The starting design is a 69-residue helical minibinder that lays its second and third helices, and part of its fourth, across the strands and loops of the chemotaxis protein CheW from a Clostridia bacterium. All structures and binding changes here come from computer prediction, not from measurement.

Target: MEQFVVFKLGQEEYGLDILKVQEIIRPFKPVKLPNSPDYVLGIIDLREEIIPIIDLKRFLNLGSLAETEETRIIVLKQNEHALGILVDEVEEVLRIDQQKITSSGDFEHNLNKEFIYGIAKVEGRLIVLLDLATVI

Starting design: METDKEKFRRLYEKAPGTLSEALAIFGIAALEKDGLTFEEYVELVREIFREEFGDRYDDFFEKLEEALQ

Structure prediction before any mutation:
Amino acid sequence: MEQFVVFKLGQEEYGLDILKVQEIIRPFKPVKLPNSPDYVLGIIDLREEIIPIIDLKRFLNLGSLAETEETRIIVLKQNEHALGILVDEVEEVLRIDQQKITSSGDFEHNLNKEFIYGIAKVEGRLIVLLDLATVI
Amino acid sequence: METDKEKFRRLYEKAPGTLSEALAIFGIAALEKDGLTFEEYVELVREIFREEFGDRYDDFFEKLEEALQ
Repeated sequence: MEQFVVFKLGQEEYGLDILKVQEIIRPFKPVKLPNSPDYVLGIIDLREEIIPIIDLKRFLNLGSLAETEETRIIVLKQNEHALGILVDEVEEVLRIDQQKITSSGDFEHNLNKEFIYGIAKVEGRLIVLLDLATVI
Repeated sequence: METDKEKFRRLYEKAPGTLSEALAIFGIAALEKDGLTFEEYVELVREIFREEFGDRYDDFFEKLEEALQ
């Protein structure tokens, strides 16, 4: 049984393995670096650690994020690397049985399958589970 | 003689941390799209950091230059 941080990009629900999530913070303005890709918002200084921040919606080709009071940065960490992702809203931590997670083969053809861990259907909700290890 | 592209890749390998990684990735993009050399790109970012953070990261940029010589 795995736990996922559930968040929104637009009206759709996504999840990330809680073991990869360092913390969730309110956004503050990143410092833009020259020639960064469009989906990179810049860097932030979080407790003397420089962390790149990406617009996850733009990175996944799902449009652009309009910042609201619900907007959050999820700080991911793997090994010694950190990455902040800007998301529309963070909803909850949810436990999902592995047997409820299926392959995404026909669901998100416009998403790169490299980033999809699986799809969970829980209580009528469709949650796309992401694996961003290759991004970190 | 080491190319600018090789310098950016060595940055990623020898100067660990997310700033080194960002410099390596975006520096390669700057070289390929705008012809900015390694030294030009690093100087631009150094100026941005001085404006945003003062001298807090001066040691990082000095160590970076030493590590890549």

The binder's Thr18, Leu19, Phe49 and Tyr57 gather around the target's Ile50, while its Phe26, Ala30, Tyr41 and Ile48 meet the target loop from Leu33 to Val40. Throughout, replaced residues are the binder's and the partners they touch are the target's.

The first mutant carries E21F and I48V. Glu21 hydrogen-bonds to His81, and Ile48 rests on Pro34. Predicted binding is about level with the starting design, so neither replacement is kept. Phe21 lies against Pro52, His81 and Ile136, while the shorter Val48 only grazes its loop, so a gain and a loss may cancel.

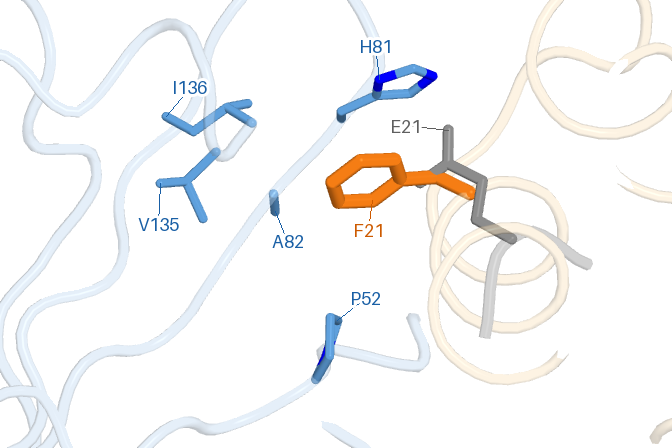
E21F near the target's Pro52, His81 and Ile136, with the old side chain gray, the new one orange and target residues blue. The close-ups each come from a single predicted structure, whose polar contacts are dashed; the description keeps to bonds found in a majority of the models.

E21Y, F26N, R56H and Y57H come together. Glu21 bonds to His81, Phe26 covers Leu33, Ser36, Pro37 and Val40, Arg56 brushes Asp45 and Glu48, and Tyr57 bonds to Asp45 while touching Ile50. Against the starting design, this mutant loses on predicted affinity. It has no reliable pose, though polar asparagine plausibly suits the largely nonpolar patch poorly.

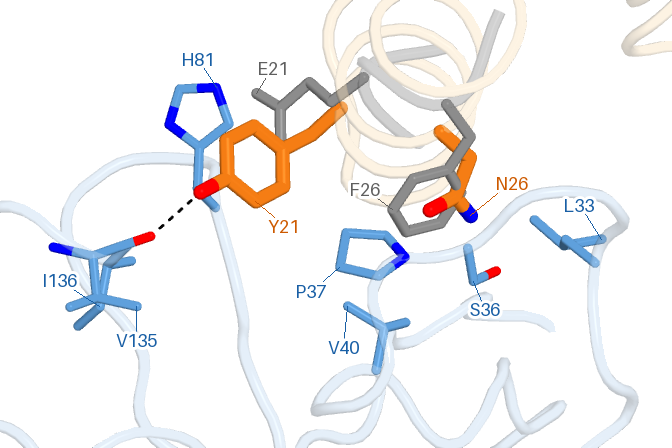
F26N and E21Y with the target's Leu33, Pro37, Val40 and His81.

The next mutant combines E21A, L44D, V45L and F49Y. Glu21 bonds to His81, Leu44 and Val45 graze Pro34, and Phe49 sits on Ile43 and Ile50. Introduced together, they compromise the computed affinity. The placement is uncertain, but a hydroxyl facing two isoleucines could be costly.

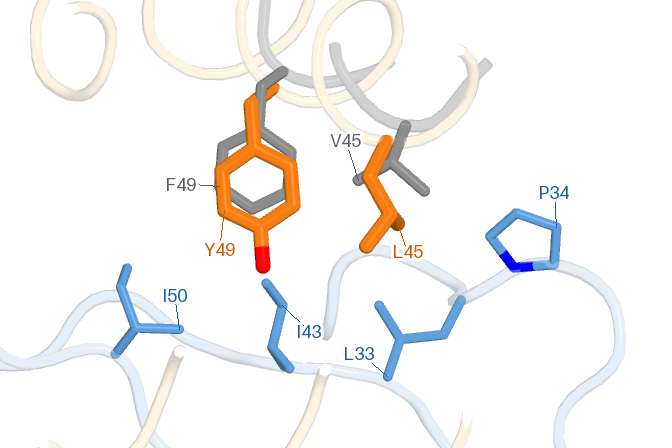
F49Y and V45L with the target's Leu33, Pro34, Ile43 and Ile50.

F26L and E52H alter the ring over the Leu33 to Val40 loop and the glutamate lying against Val31. The result is a predicted loss relative to the starting design. With no dependable complex to inspect, either replacement could be responsible.

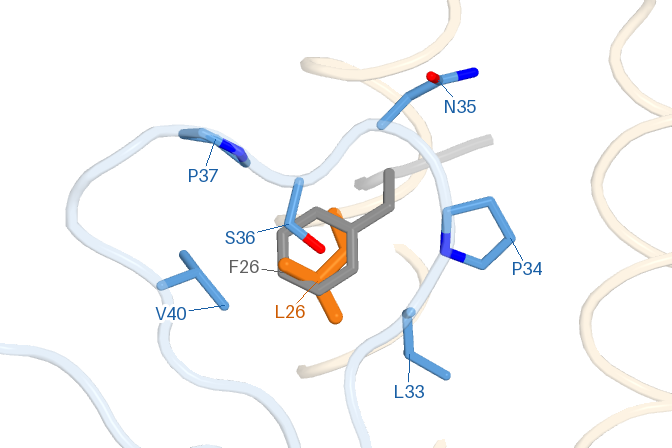
F26L beside the target's loop from Leu33 to Val40.

T18Y, F26Y, A30F and R56N follow. Thr18 bonds to the Ile50 backbone and touches Pro52 and Ala82, Phe26 covers the loop, Ala30 meets Asn35, and Arg56 brushes Asp45. This mutant falls behind the starting design in modelled affinity. Its pose is unresolved, and large rings at positions 18 and 30 may crowd the interface.

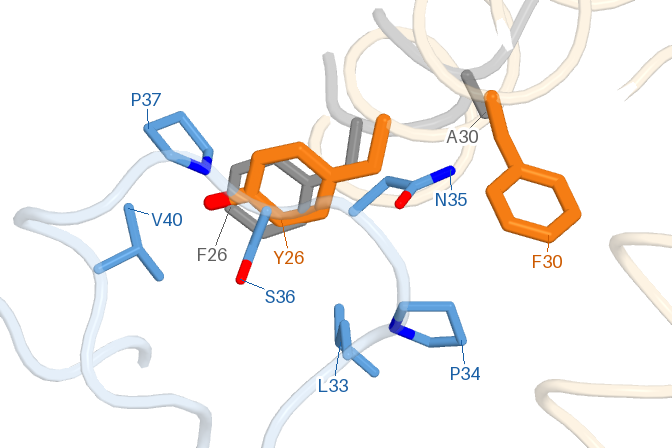
F26Y and A30F with the target's Leu33, Asn35, Pro37 and Val40.

F49Y, E52T, F53V and R56L change the residues on Ile43 and Ile50, on Val31, on Asp45, and near Glu48, respectively. Together they weaken the expected affinity. No trustworthy pose emerges, perhaps because both neighbouring phenylalanines are disturbed at once.

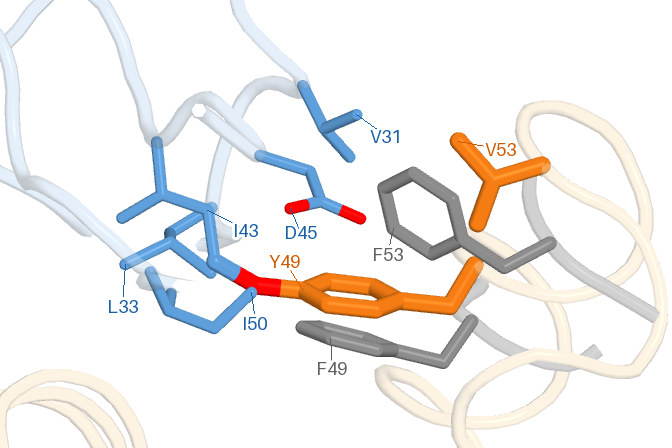
F49Y and F53V with the target's Val31, Ile43, Asp45 and Ile50.

F26L is paired with E52I, again changing the contacts with the loop and with Val31. Predicted binding shows a loss relative to the starting design, and the pose is uncertain. Histidine and isoleucine at 52 have both fared poorly beside Leu26, which still does not separate the two positions.

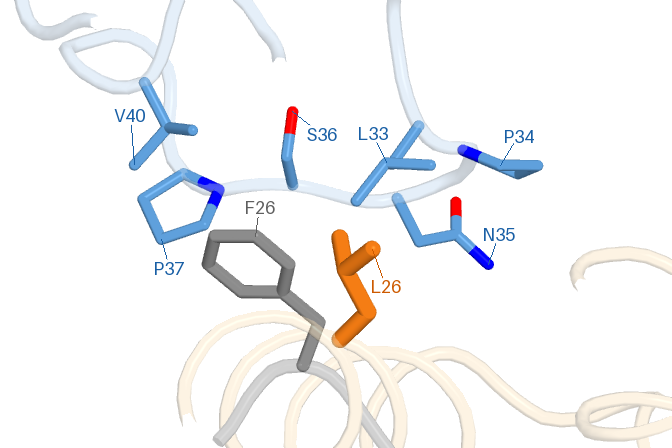
F26L near the target's Leu33, Ser36, Pro37 and Val40.

In the mutant with D34N, T37S, I48A and Y57F, the original Asp34 bonds to Asn35, Thr37 has no steady partner, Ile48 rests on Pro34, and Tyr57 bonds to Asp45. It loses to the starting design on computed affinity. No firm pose is available, but phenylalanine lacks the hydroxyl for bonding to Asp45, and alanine offers Pro34 little surface.

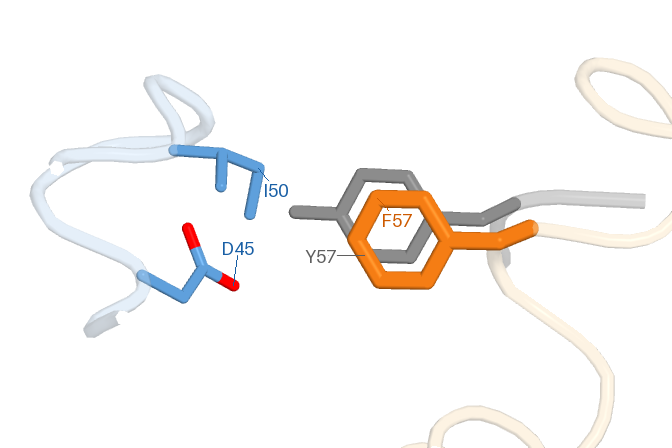
Y57F beside the target's Asp45 and Ile50.

F26Y and F49S replace the ring on the loop and the ring on Ile43 and Ile50. Modelled affinity is compromised, and the binder's position is unsettled. Both tyrosine and serine at 49 appear only in weaker mutants, suggesting a preference there for a wholly nonpolar side chain.

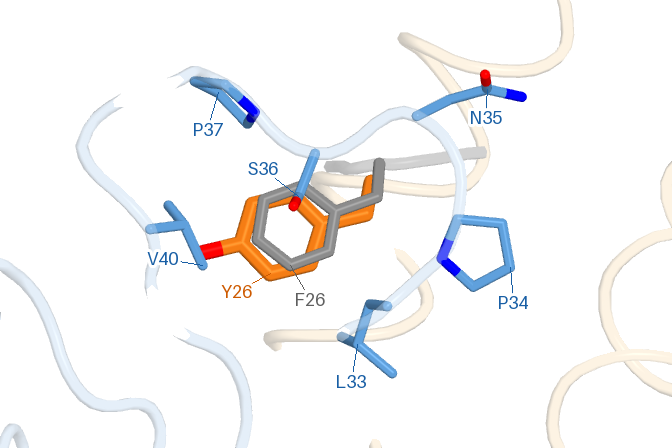
F26Y against the target's Leu33, Ser36, Pro37 and Val40.

Next come F26L, A29H, L44K and L64A. Phe26 covers the loop, Ala29 grazes Asn35, Leu44 grazes Pro34, and Leu64 has no steady partner. The result is a large predicted gain, and all four are carried forward in the best design so far. Leu26 touches Val40, His29 takes over Pro37, and Lys44 lies along Pro34, although the binder's Tyr41 loses its bond to that proline's backbone. Sharing the loop among several side chains may fit it better. Since F26L also appears in two weaker mutants, its value probably depends on the accompanying residues.

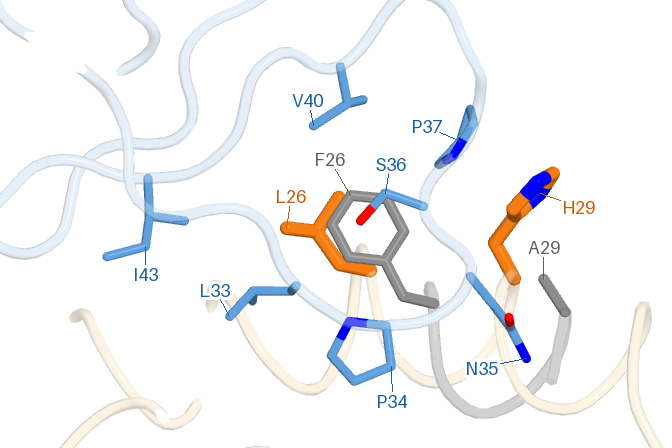
F26L and A29H with the target's Asn35, Pro37 and Val40.

E21F and L68A replace the glutamate bonded to His81 and a leucine with no steady target contact. Against the best design so far, this mutant wins on predicted affinity, and both replacements stay. Phe21 lies on His81 and Ile136, and the binder's Ala22 reaches Pro52, while its Thr18 gives up a backbone bond at Ile50 and gains one at Ala82. A ring plausibly covers this patch better than a carboxylate, though E21F only tied alongside I48V and is never tested alone.

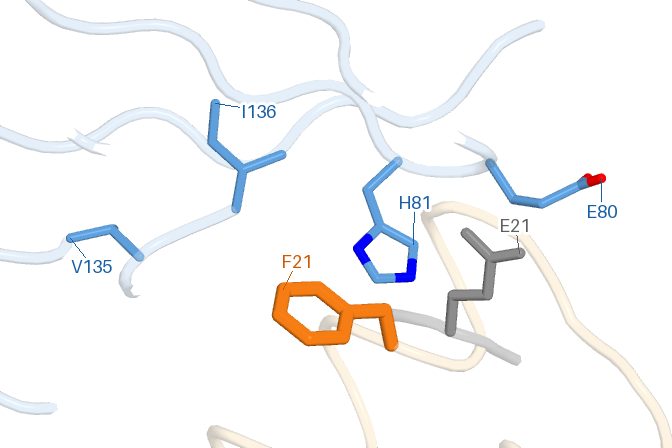
E21F with the target's Glu80, His81, Val135 and Ile136.

T18I, F21Y, I48L and F53A are tried together. Thr18 bonds to the backbone of Glu80 and Ala82, Phe21 covers His81 and Ile136, Ile48 rests on Pro34, and Phe53 spans Ile43, Asp45 and Ile50. Expected affinity is severely compromised, with no credible pose. Isoleucine cannot make threonine's side-chain hydrogen bonds, and alanine probably leaves a gap at 53.

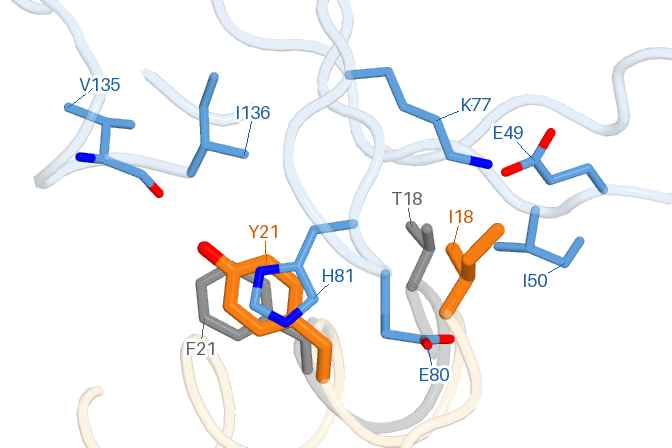
T18I and F21Y, laid onto the earlier design's pose, with the target's Ile50, Glu80, His81 and Ile136.

L36F and Y57E change a loop leucine touching Asn35 and the tyrosine on Asp45 and Ile50. Predicted binding shows a large loss relative to the best design so far. The pose is unreliable, but a glutamate near the target's Asp45 and Glu48 would likely be repelled.

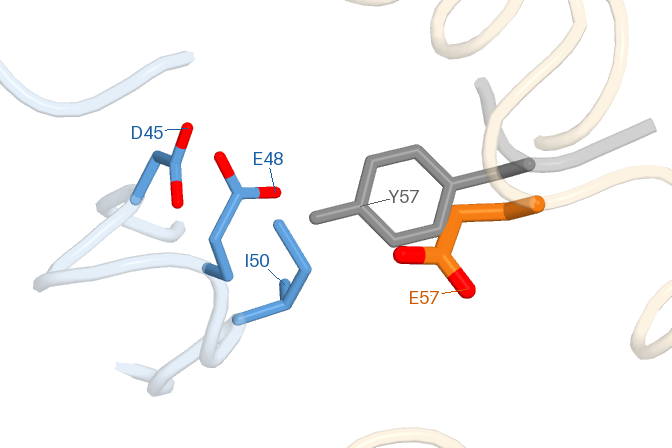
Y57E with the target's Asp45, Glu48 and Ile50.

R10K and L36V replace an arginine without a steady partner and that same leucine on Asn35. This mutant beats the best design so far on modelled affinity, and both are kept. Lys10 makes no steady contact and Val36 only skims Asn35, which now hydrogen-bonds to the binder's Lys44. The smaller valine may leave room for that bond.

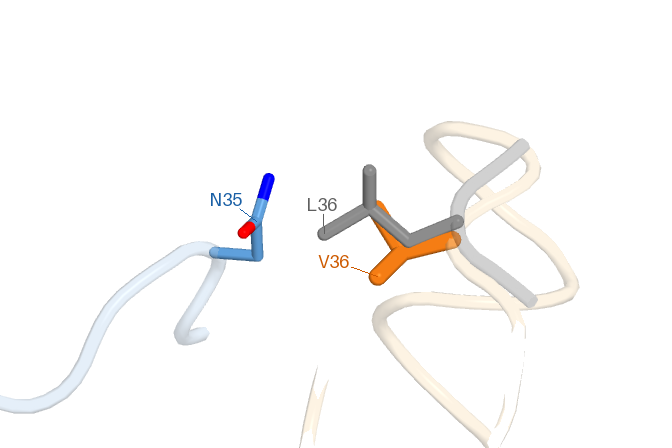
L36V beside the target's Asn35.

K14E and E66K reverse two charges that have no steady contact with the target. Computed affinity is heavily compromised. Neither new residue engages the target, so the contacts do not explain the drop.

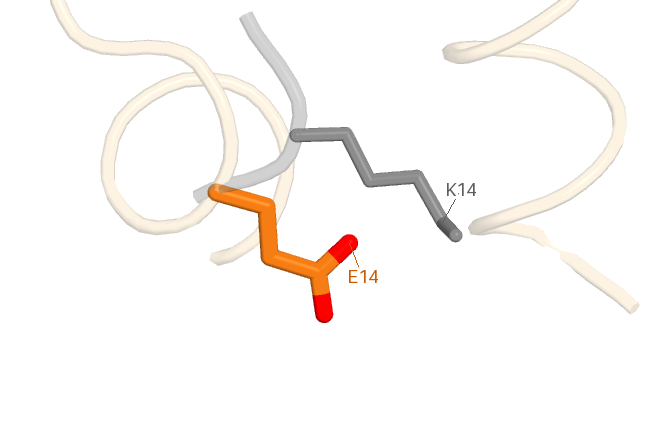
K14E, with no target residue close enough to be drawn.

S20G and E66K likewise alter residues without steady partners. The predicted result is a loss relative to the best design so far. The new residues stay off the target, but the binder's Tyr12 loses its bond to His81. Glycine may loosen the second helix, or E66K, shared with the previous mutant, may be the cause.

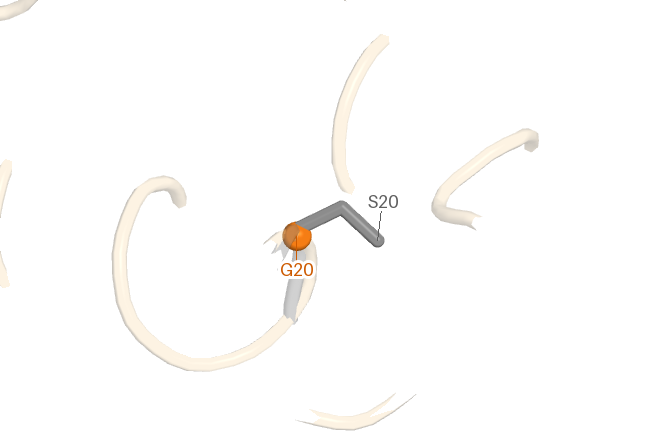
S20G, with no target residue near enough to be shown.

L19M and Y57N change two residues on Ile50, the tyrosine also bonding to Asp45. Against the best design so far, this mutant loses on expected affinity. Met19 keeps its contact, but Asn57 scarcely reaches Ile50 and drops the Asp45 bond. Tyrosine's combination of reach, ring and hydroxyl probably matters, as every mutant lacking it is predicted to be weaker.

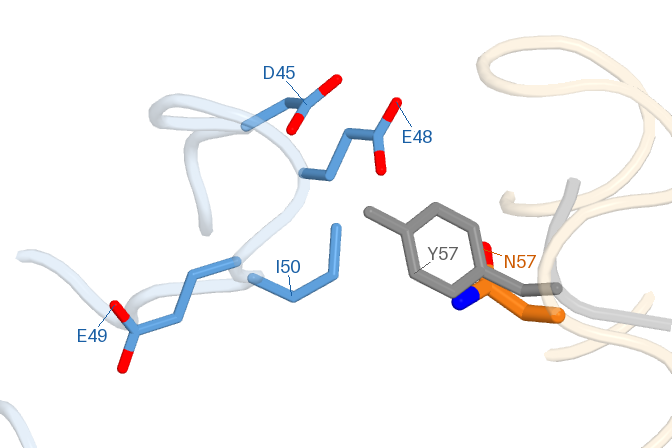
Y57N with the target's Asp45, Glu48 and Ile50.

D34Y and K44Y replace two residues that hydrogen-bond to Asn35, with Lys44 also lying on Pro34. Predicted affinity is roughly conserved, and neither is adopted. Tyr34 rests on Asn35 and Tyr44 on Pro34, so ring contact may compensate for the lost bonds.

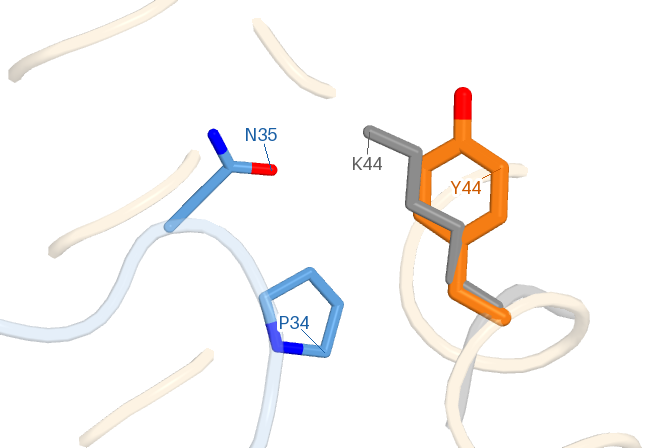
K44Y beside the target's Pro34 and Asn35.

The best design overall carries R10K, E21F, F26L, A29H, L36V, L44K, L64A and L68A. Its modelled interface is confident, and it is predicted to bind far better than the start.

Final design: METDKEKFRKLYEKAPGTLSFALAILGIHALEKDGVTFEEYVEKVREIFREEFGDRYDDFFEKAEEAAQ

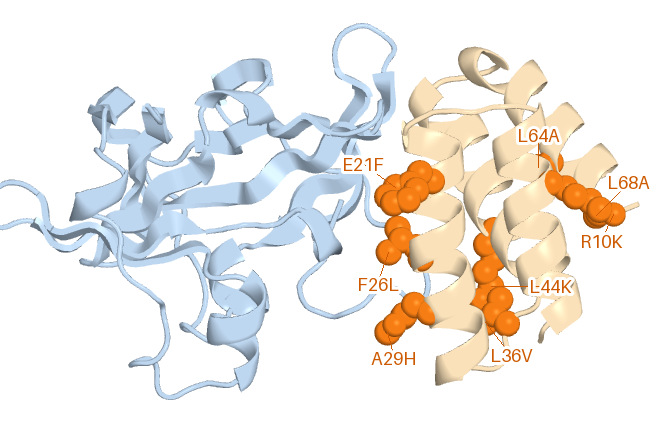
The final complex, with the target pale blue, the binder pale orange and side chains that differ from the start as orange spheres.

Because replacements came in groups, the preferences at single positions are inferences. The predictions favor nonpolar cover for the target's Ile43 and Ile50, supplied by the binder's Leu19, Phe49 and Phe53. Beside them, the target's Asp45 suits a hydrogen-bond donor and a positive charge, here Tyr57 and Arg56. Around the target's Pro52, His81, Ala82 and Ile136, they favor a small hydroxyl-bearing residue at binder position 18, a nonpolar ring at 21, and Tyr12 bonding to the histidine.

Along the target's loop, the favored arrangement puts the binder's Leu26 on Val40, His29 on Pro37, and Tyr41, Lys44, Val45 and Ile48 around Pro34. The target's Asn35 appears to accept either hydrogen bonds or ring contact. The predictions argue against polar or small side chains at binder positions 49 and 53, replacing Tyr57 (especially with an acid), and added bulk at 18. They also counsel caution in changing Glu52, which lies on the target's Val31, or in reversing charges away from the interface.